The target is a head-tail joining protein from Iodobacter, and the sequence used here may represent a single domain of it. Its binding site combines helical surface with several strands and their adjoining loops, so it offers a partner both side chains to pack against and exposed backbone for hydrogen bonding.

Target sequence: MSGMIETLYQAAQRAGLLKIAVWTSSSGASGGSAWVDFRAPDGEILNHFQLNTDYQIHCPLSAMPGISATDQLQIDGIDYRMQAVRAIRDGSELEIRLCKP

The binder is an antibody Fv, with this starting sequence: VH: QVQLVQSGAEVKKPGSSVKVSCKASGGSIRDFIISWVRQAPGQGLEWMGWIISFNRSLNYAQKFQGRVIITADESSNTAYMELNSLKSEDTAVYYCAKSILPDPTNGIVDGYPGLDIWGQGTMVTVSS VL: DIVLTQTPLSLPVSLGDQASISCRSSQSYVGSDGKDAIHWYLQKPGQSPKLLIYKASNRASGVPDRFSGSGSGTDFTLKISRVEAEDLGVYFCSQTTPGFRYTFGAGTKLELK

Residues are numbered sequentially along each chain. Binder residues carry the label VH or VL, and unlabelled residues belong to the target. All structures and effects on binding described here are computed predictions, not measurements.

In the starting complex, CDR-H2 lies over the target's G16 to I20, while it and the adjoining framework also reach Q74, D76 and G77. CDR-H3 meets Q13, A63 and the strand from S33 to W35. The light chain touches A29, G31 and G32. This design is the first incumbent, meaning the best design so far, from which each mutant is made and against which it is judged.

The first mutant carries VH I108->A, and the predicted verdict is an equivalent binder. The isoleucine, in CDR-H3, rests against A63, and alanine keeps that contact despite its smaller size. Nearby, VH P104 gains packing on W35 and the backbone of VH N106 bonds to S62. The branched side chain appears dispensable, but the incumbent stays.

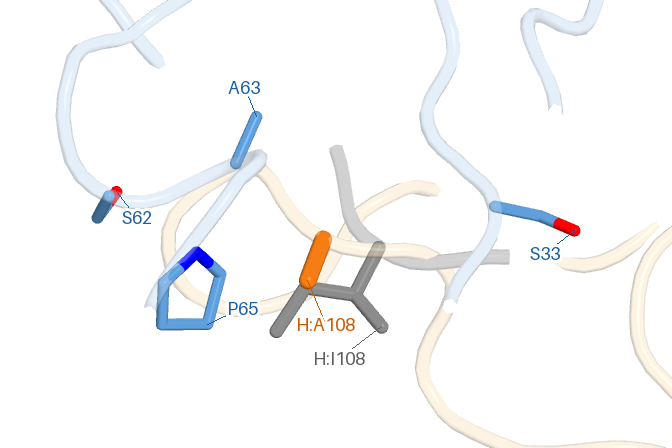
VH I108->A beside target S33, S62, A63 and P65, with the old side chain in gray, the new one in orange and target residues in blue. Throughout, dashed lines are the polar contacts of just the one model drawn; the text goes by what most predictions agree on, which may be fewer bonds.

For VL G31->P, predicted affinity is higher than the incumbent's. The glycine, in CDR-L1, has no lasting contact, and the proline only grazes the target's G31, but the binder shifts its position. VH I52 now packs against W35, the backbone of VH P102 bonds to W35, and VH D103 bonds to Q10. The VH N55 backbone bond to K19 and the VH I108 contact with A63 are lost. Proline restricts a backbone that glycine leaves flexible, so the benefit plausibly comes from loop shape and placement. This mutant becomes the incumbent.

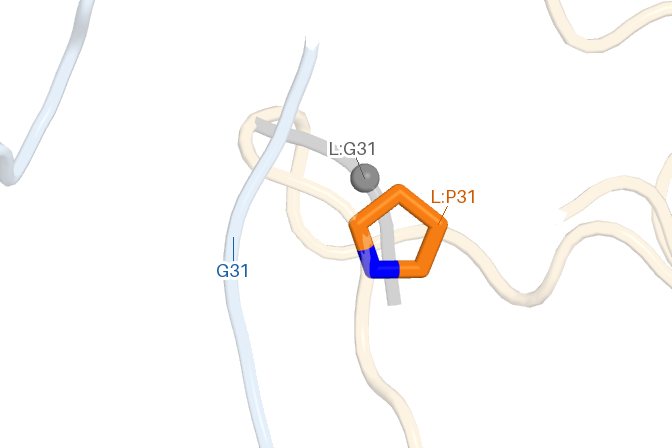
VL G31->P near target G31, with the old binder laid onto the new pose.

With VL V30->S, affinity is expected to sink below the incumbent's. The valine makes a backbone-to-backbone hydrogen bond with A29, whereas serine holds no steady contact. CDR-H3 picks up contacts elsewhere, but VH R30 loses R14, VH I52 loses W35 and VH F54 loses Q13. Since serine has the same backbone groups, the branched valine may serve to hold CDR-L1 in a shape that presents them. The change is dropped.

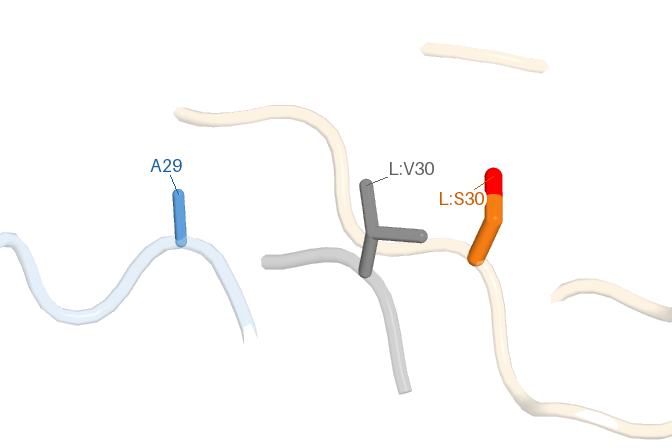
VL V30->S beside target A29.

The predicted verdict on VL F100->D is a severely impaired binder. The phenylalanine, in CDR-L3, lies against I20 and S33. The mutant cannot be placed reliably on the target, so its contacts are unknown. A likely cause is the cost of stripping water from a carboxylate next to the nonpolar I20. Phenylalanine is retained.

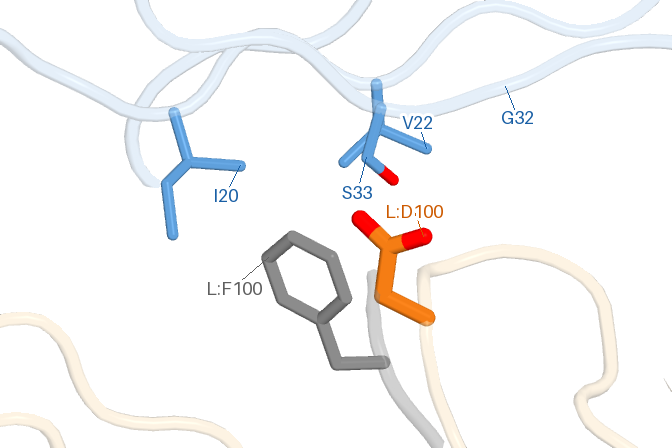
VL F100->D laid onto the earlier design's pose, with target I20, V22, G32 and S33.

For VH I108->P, computed affinity is similar to the incumbent's. The isoleucine, which in this incumbent sits against G32 and S33, gives way to a proline against P65, and the binder moves. VH V109 gains backbone bonds to S33 and VH N55 regains K19, while VH R30 loses R14, VH T105 loses S62 and VL Y29 loses S30. Gains and losses seem to cancel, and the incumbent stands.

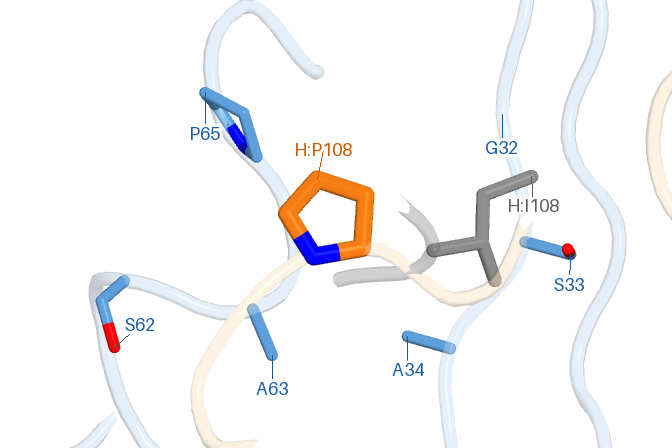
VH I108->P among target G32, S33, A34, S62, A63 and P65.

With VH S57->Q, VH G107->F and VH I108->P together, affinity is expected to rise above the incumbent's. In CDR-H2, the serine has no stable partner, but the longer glutamine packs along K19 and I20 and hydrogen bonds to D76 and the backbone of I20. In CDR-H3, the glycine only skims the surface, whereas phenylalanine spreads over E6, Y9, P60, S62 and A63. The proline again meets P65. Elsewhere VH Y112 gains a bond to S33, while CDR-H3 gives up contacts with Y9, Q10 and S62 at other positions.

Because the proline alone is neutral, the added polar reach and aromatic surface are the likelier sources of the gain, though their shares cannot be separated. All three changes pass into the new incumbent.

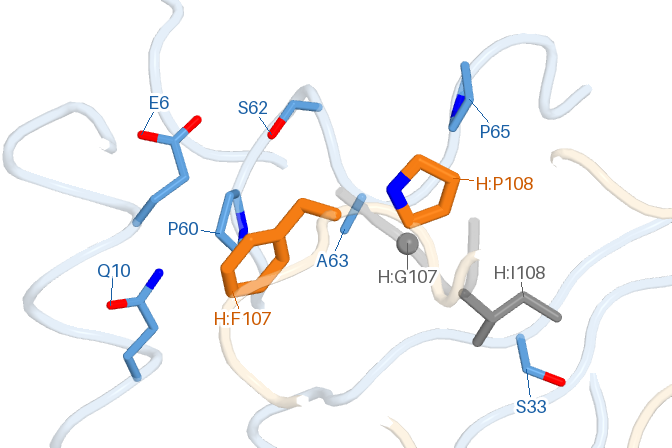
VH G107->F and VH I108->P with target E6, Q10, S33, P60, S62, A63 and P65.

The next mutant combines VH Q57->S, VH P108->A and VL R101->T, and the predicted verdict is an impaired binder. Serine only brushes K19 and D76, forfeiting the glutamine's hydrogen bonds. Alanine trades P65 for A63, and VL position 101 has no steady contact with either side chain. Contacts around W35 also rearrange. Given the earlier tolerance at VH position 108, loss of the glutamine is a reasonable suspect, but it is not tested alone. None of these changes is kept.

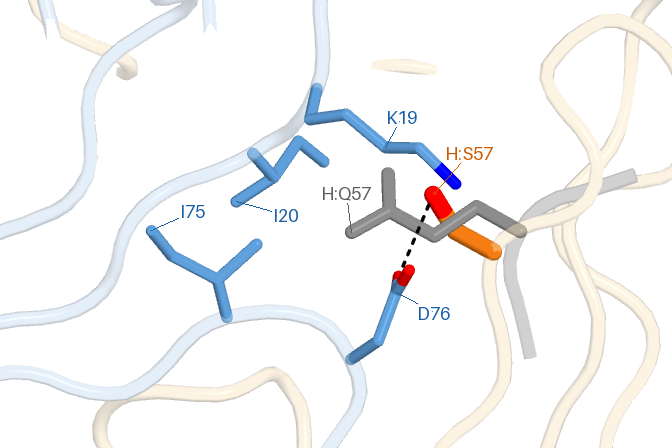
VH Q57->S beside target K19, I20, I75 and D76.

For VH F54->L, modelled affinity is higher than the incumbent's. The phenylalanine, in CDR-H2, touches G16 and W35. Leucine keeps G16 and settles against Q13 and R14 at the end of the helix. The bond from VH D103 to Q10 returns, while VH P102 stops packing on W35 and VH Y112 loses its bond to S33. A smaller, branched side chain may fit this helix end better than a flat ring does. The leucine is carried forward.

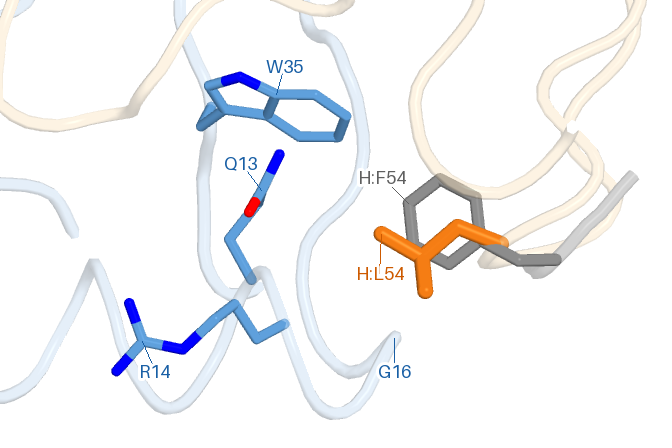
VH F54->L with target Q13, R14, G16 and W35.

With VL Y29->F, affinity is expected to stay level with the incumbent's. The tyrosine, in CDR-L1, lies on S30 and G31 and bonds to the backbone of G31. Phenylalanine lacks that bond but keeps the packing and extends it to A29. The ring therefore seems to matter more than the hydroxyl along this loop of small residues. Tyrosine remains.

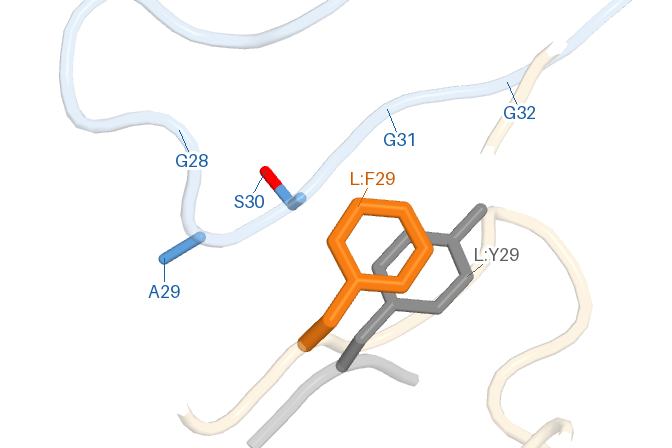
VL Y29->F along the target stretch from G28 to G32.

For the combination of VH L101->N, VH D103->Q and VL G99->S, the predicted verdict is an impaired binder. In the incumbent, the leucine packs against W35, the aspartate packs on and bonds to Q10, and the glycine backbone bonds to S33. Each replacement makes only glancing contact. VH T105 also loses E6, although VH V109 gains a backbone bond to S33. Poorer nonpolar cover for W35, loss of a charged hydrogen-bond acceptor and an altered CDR-L3 backbone could each contribute. The incumbent is unchanged.

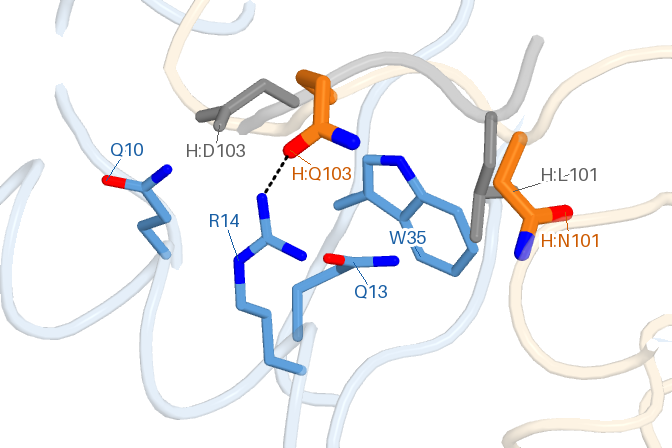
VH D103->Q and VH L101->N with target Q10, Q13, R14 and W35.

For VH R56->G, predicted affinity is similar to the incumbent's. Although its neighbours in CDR-H2 both bond to the target, this position makes no lasting contact as arginine or as glycine. That probably explains why removing a large, charged side chain matters so little. The arginine stays.

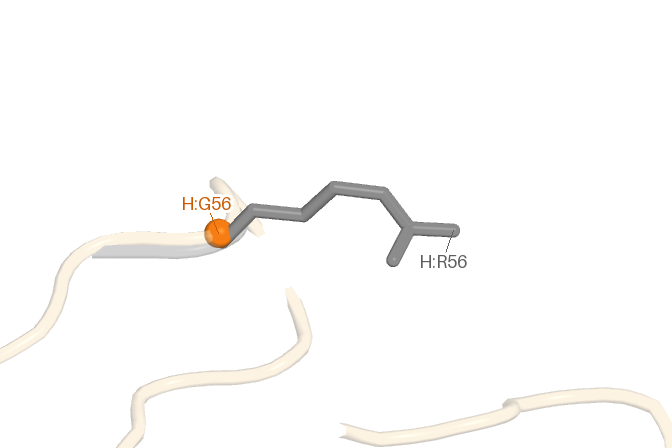
VH R56->G, with no target residue close enough to be drawn.

With VH I29->V, affinity is expected to hold level with the incumbent's. Neither residue engages the target from this CDR-H1 position, and valine preserves the branched, nonpolar character of isoleucine. The change is not adopted.

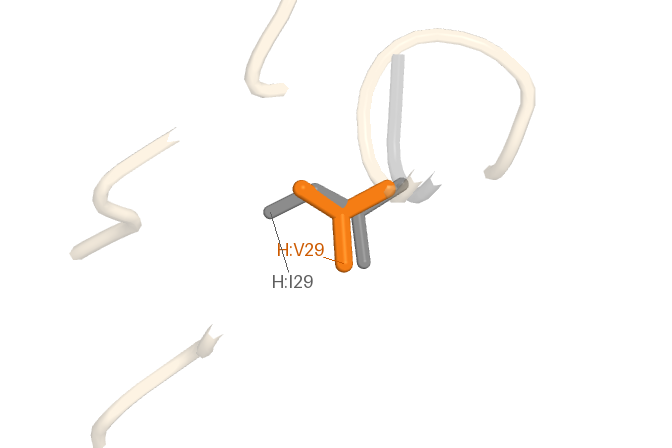
VH I29->V, with no target residue within drawing distance.

The predicted verdict on VL F100->L is an equivalent binder. The phenylalanine's contact with I20 disappears, and leucine only brushes S33. Set beside the aspartate mutant, which was made in an earlier incumbent, this suggests that the position needs nonpolar character more than it needs a ring or close packing on I20. The incumbent keeps phenylalanine.

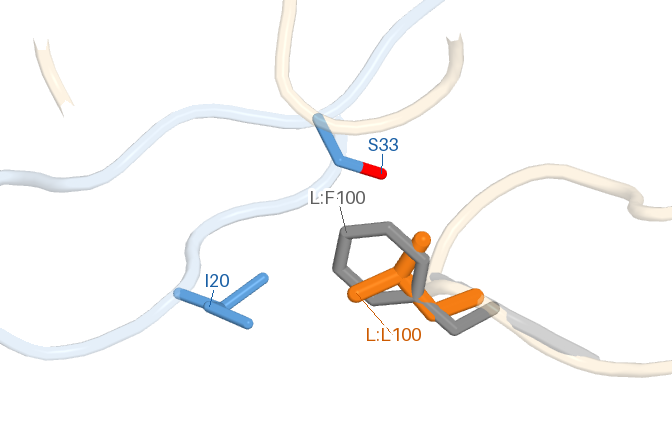
VL F100->L beside target I20 and S33.

For VH R30->Y, VH Q57->N and VH P102->A together, computed affinity is far lower than the incumbent's. The arginine, in CDR-H1, bonds to the backbone of R14, whereas tyrosine finds no steady partner. Asparagine reproduces the glutamine's contacts with K19, I20 and D76. Alanine, in CDR-H3, loses the proline's backbone bond to W35 and barely reaches Q13 and W35.

Contacts are gained at K19, I20 and S33, but VH L54 loses Q13, VH D103 its bond to Q10, and VH P104 its packing on W35. The damage thus seems to centre on the helix and W35, although this mutant cannot assign it to one change. It is set aside.

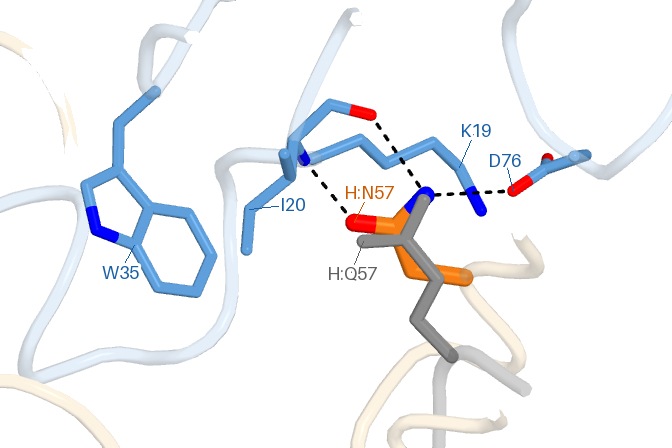
VH Q57->N with target K19, I20, W35 and D76.

With VH P102->A alone, affinity is expected to fall below the incumbent's. The backbone bond to W35 survives, so the contacts do not explain the loss. Proline may help by holding CDR-H3 in its bound shape. The decline is smaller than in the preceding triple mutant, which suggests that one or both of the other changes there add to the harm. Proline is kept.

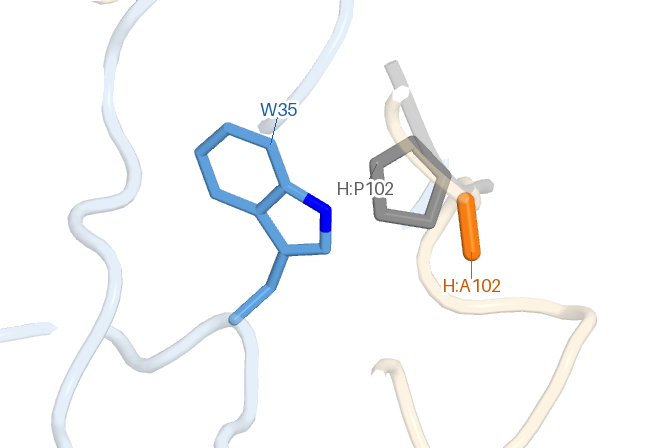
VH P102->A beside target W35.

The best design overall is the incumbent established by VH F54->L, which also carries VL G31->P, VH S57->Q, VH G107->F and VH I108->P. It is predicted to bind far better than the starting design, with moderate confidence in the modelled interface.

Final sequence: VH: QVQLVQSGAEVKKPGSSVKVSCKASGGSIRDFIISWVRQAPGQGLEWMGWIISLNRQLNYAQKFQGRVIITADESSNTAYMELNSLKSEDTAVYYCAKSILPDPTNFPVDGYPGLDIWGQGTMVTVSS VL: DIVLTQTPLSLPVSLGDQASISCRSSQSYVPSDGKDAIHWYLQKPGQSPKLLIYKASNRASGVPDRFSGSGSGTDFTLKISRVEAEDLGVYFCSQTTPGFRYTFGAGTKLELK

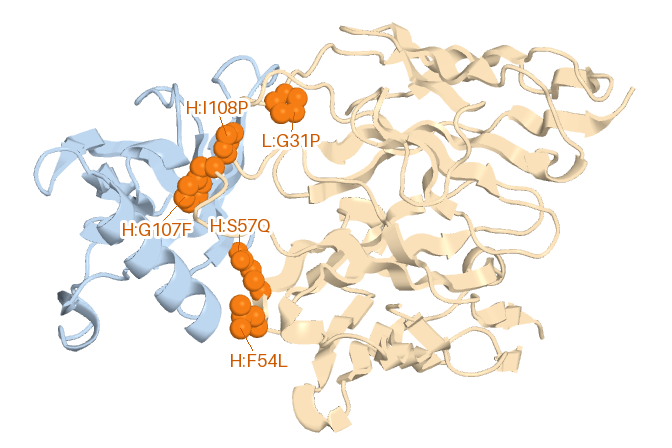
The whole final complex, with the target in pale blue, the binder in pale orange and the side chains that differ from the start as orange spheres.

The predictions favor a binder that surrounds W35 with nonpolar side chains while holding the neighbouring helix. VH I52, VH L101 and VH P104 cover the tryptophan, and VH P102, preferred to alanine, bonds to it through the backbone. On the helix, leucine is favored over phenylalanine at VH position 54, accompanied by hydrogen bonds from VH D103 to Q10 and from VH R30 to the backbone of R14. An amide at VH position 57 reaches I20 and D76, and an aromatic ring at VH position 107 covers P60, S62 and A63, although the evidence for both comes from combined changes.

In the light chain, the predictions favor proline at VL position 31 and valine at VL position 30, and accept tyrosine or phenylalanine at VL position 29 and phenylalanine or leucine at VL position 100. VH positions 29, 56 and 108 tolerate the replacements tried. The changes to avoid, on the same computed evidence, are a negative charge beside I20, removal of the VL V30 and VH P102 side chains that appear to shape the loops, and combinations that loosen the hold on W35 and the helix together.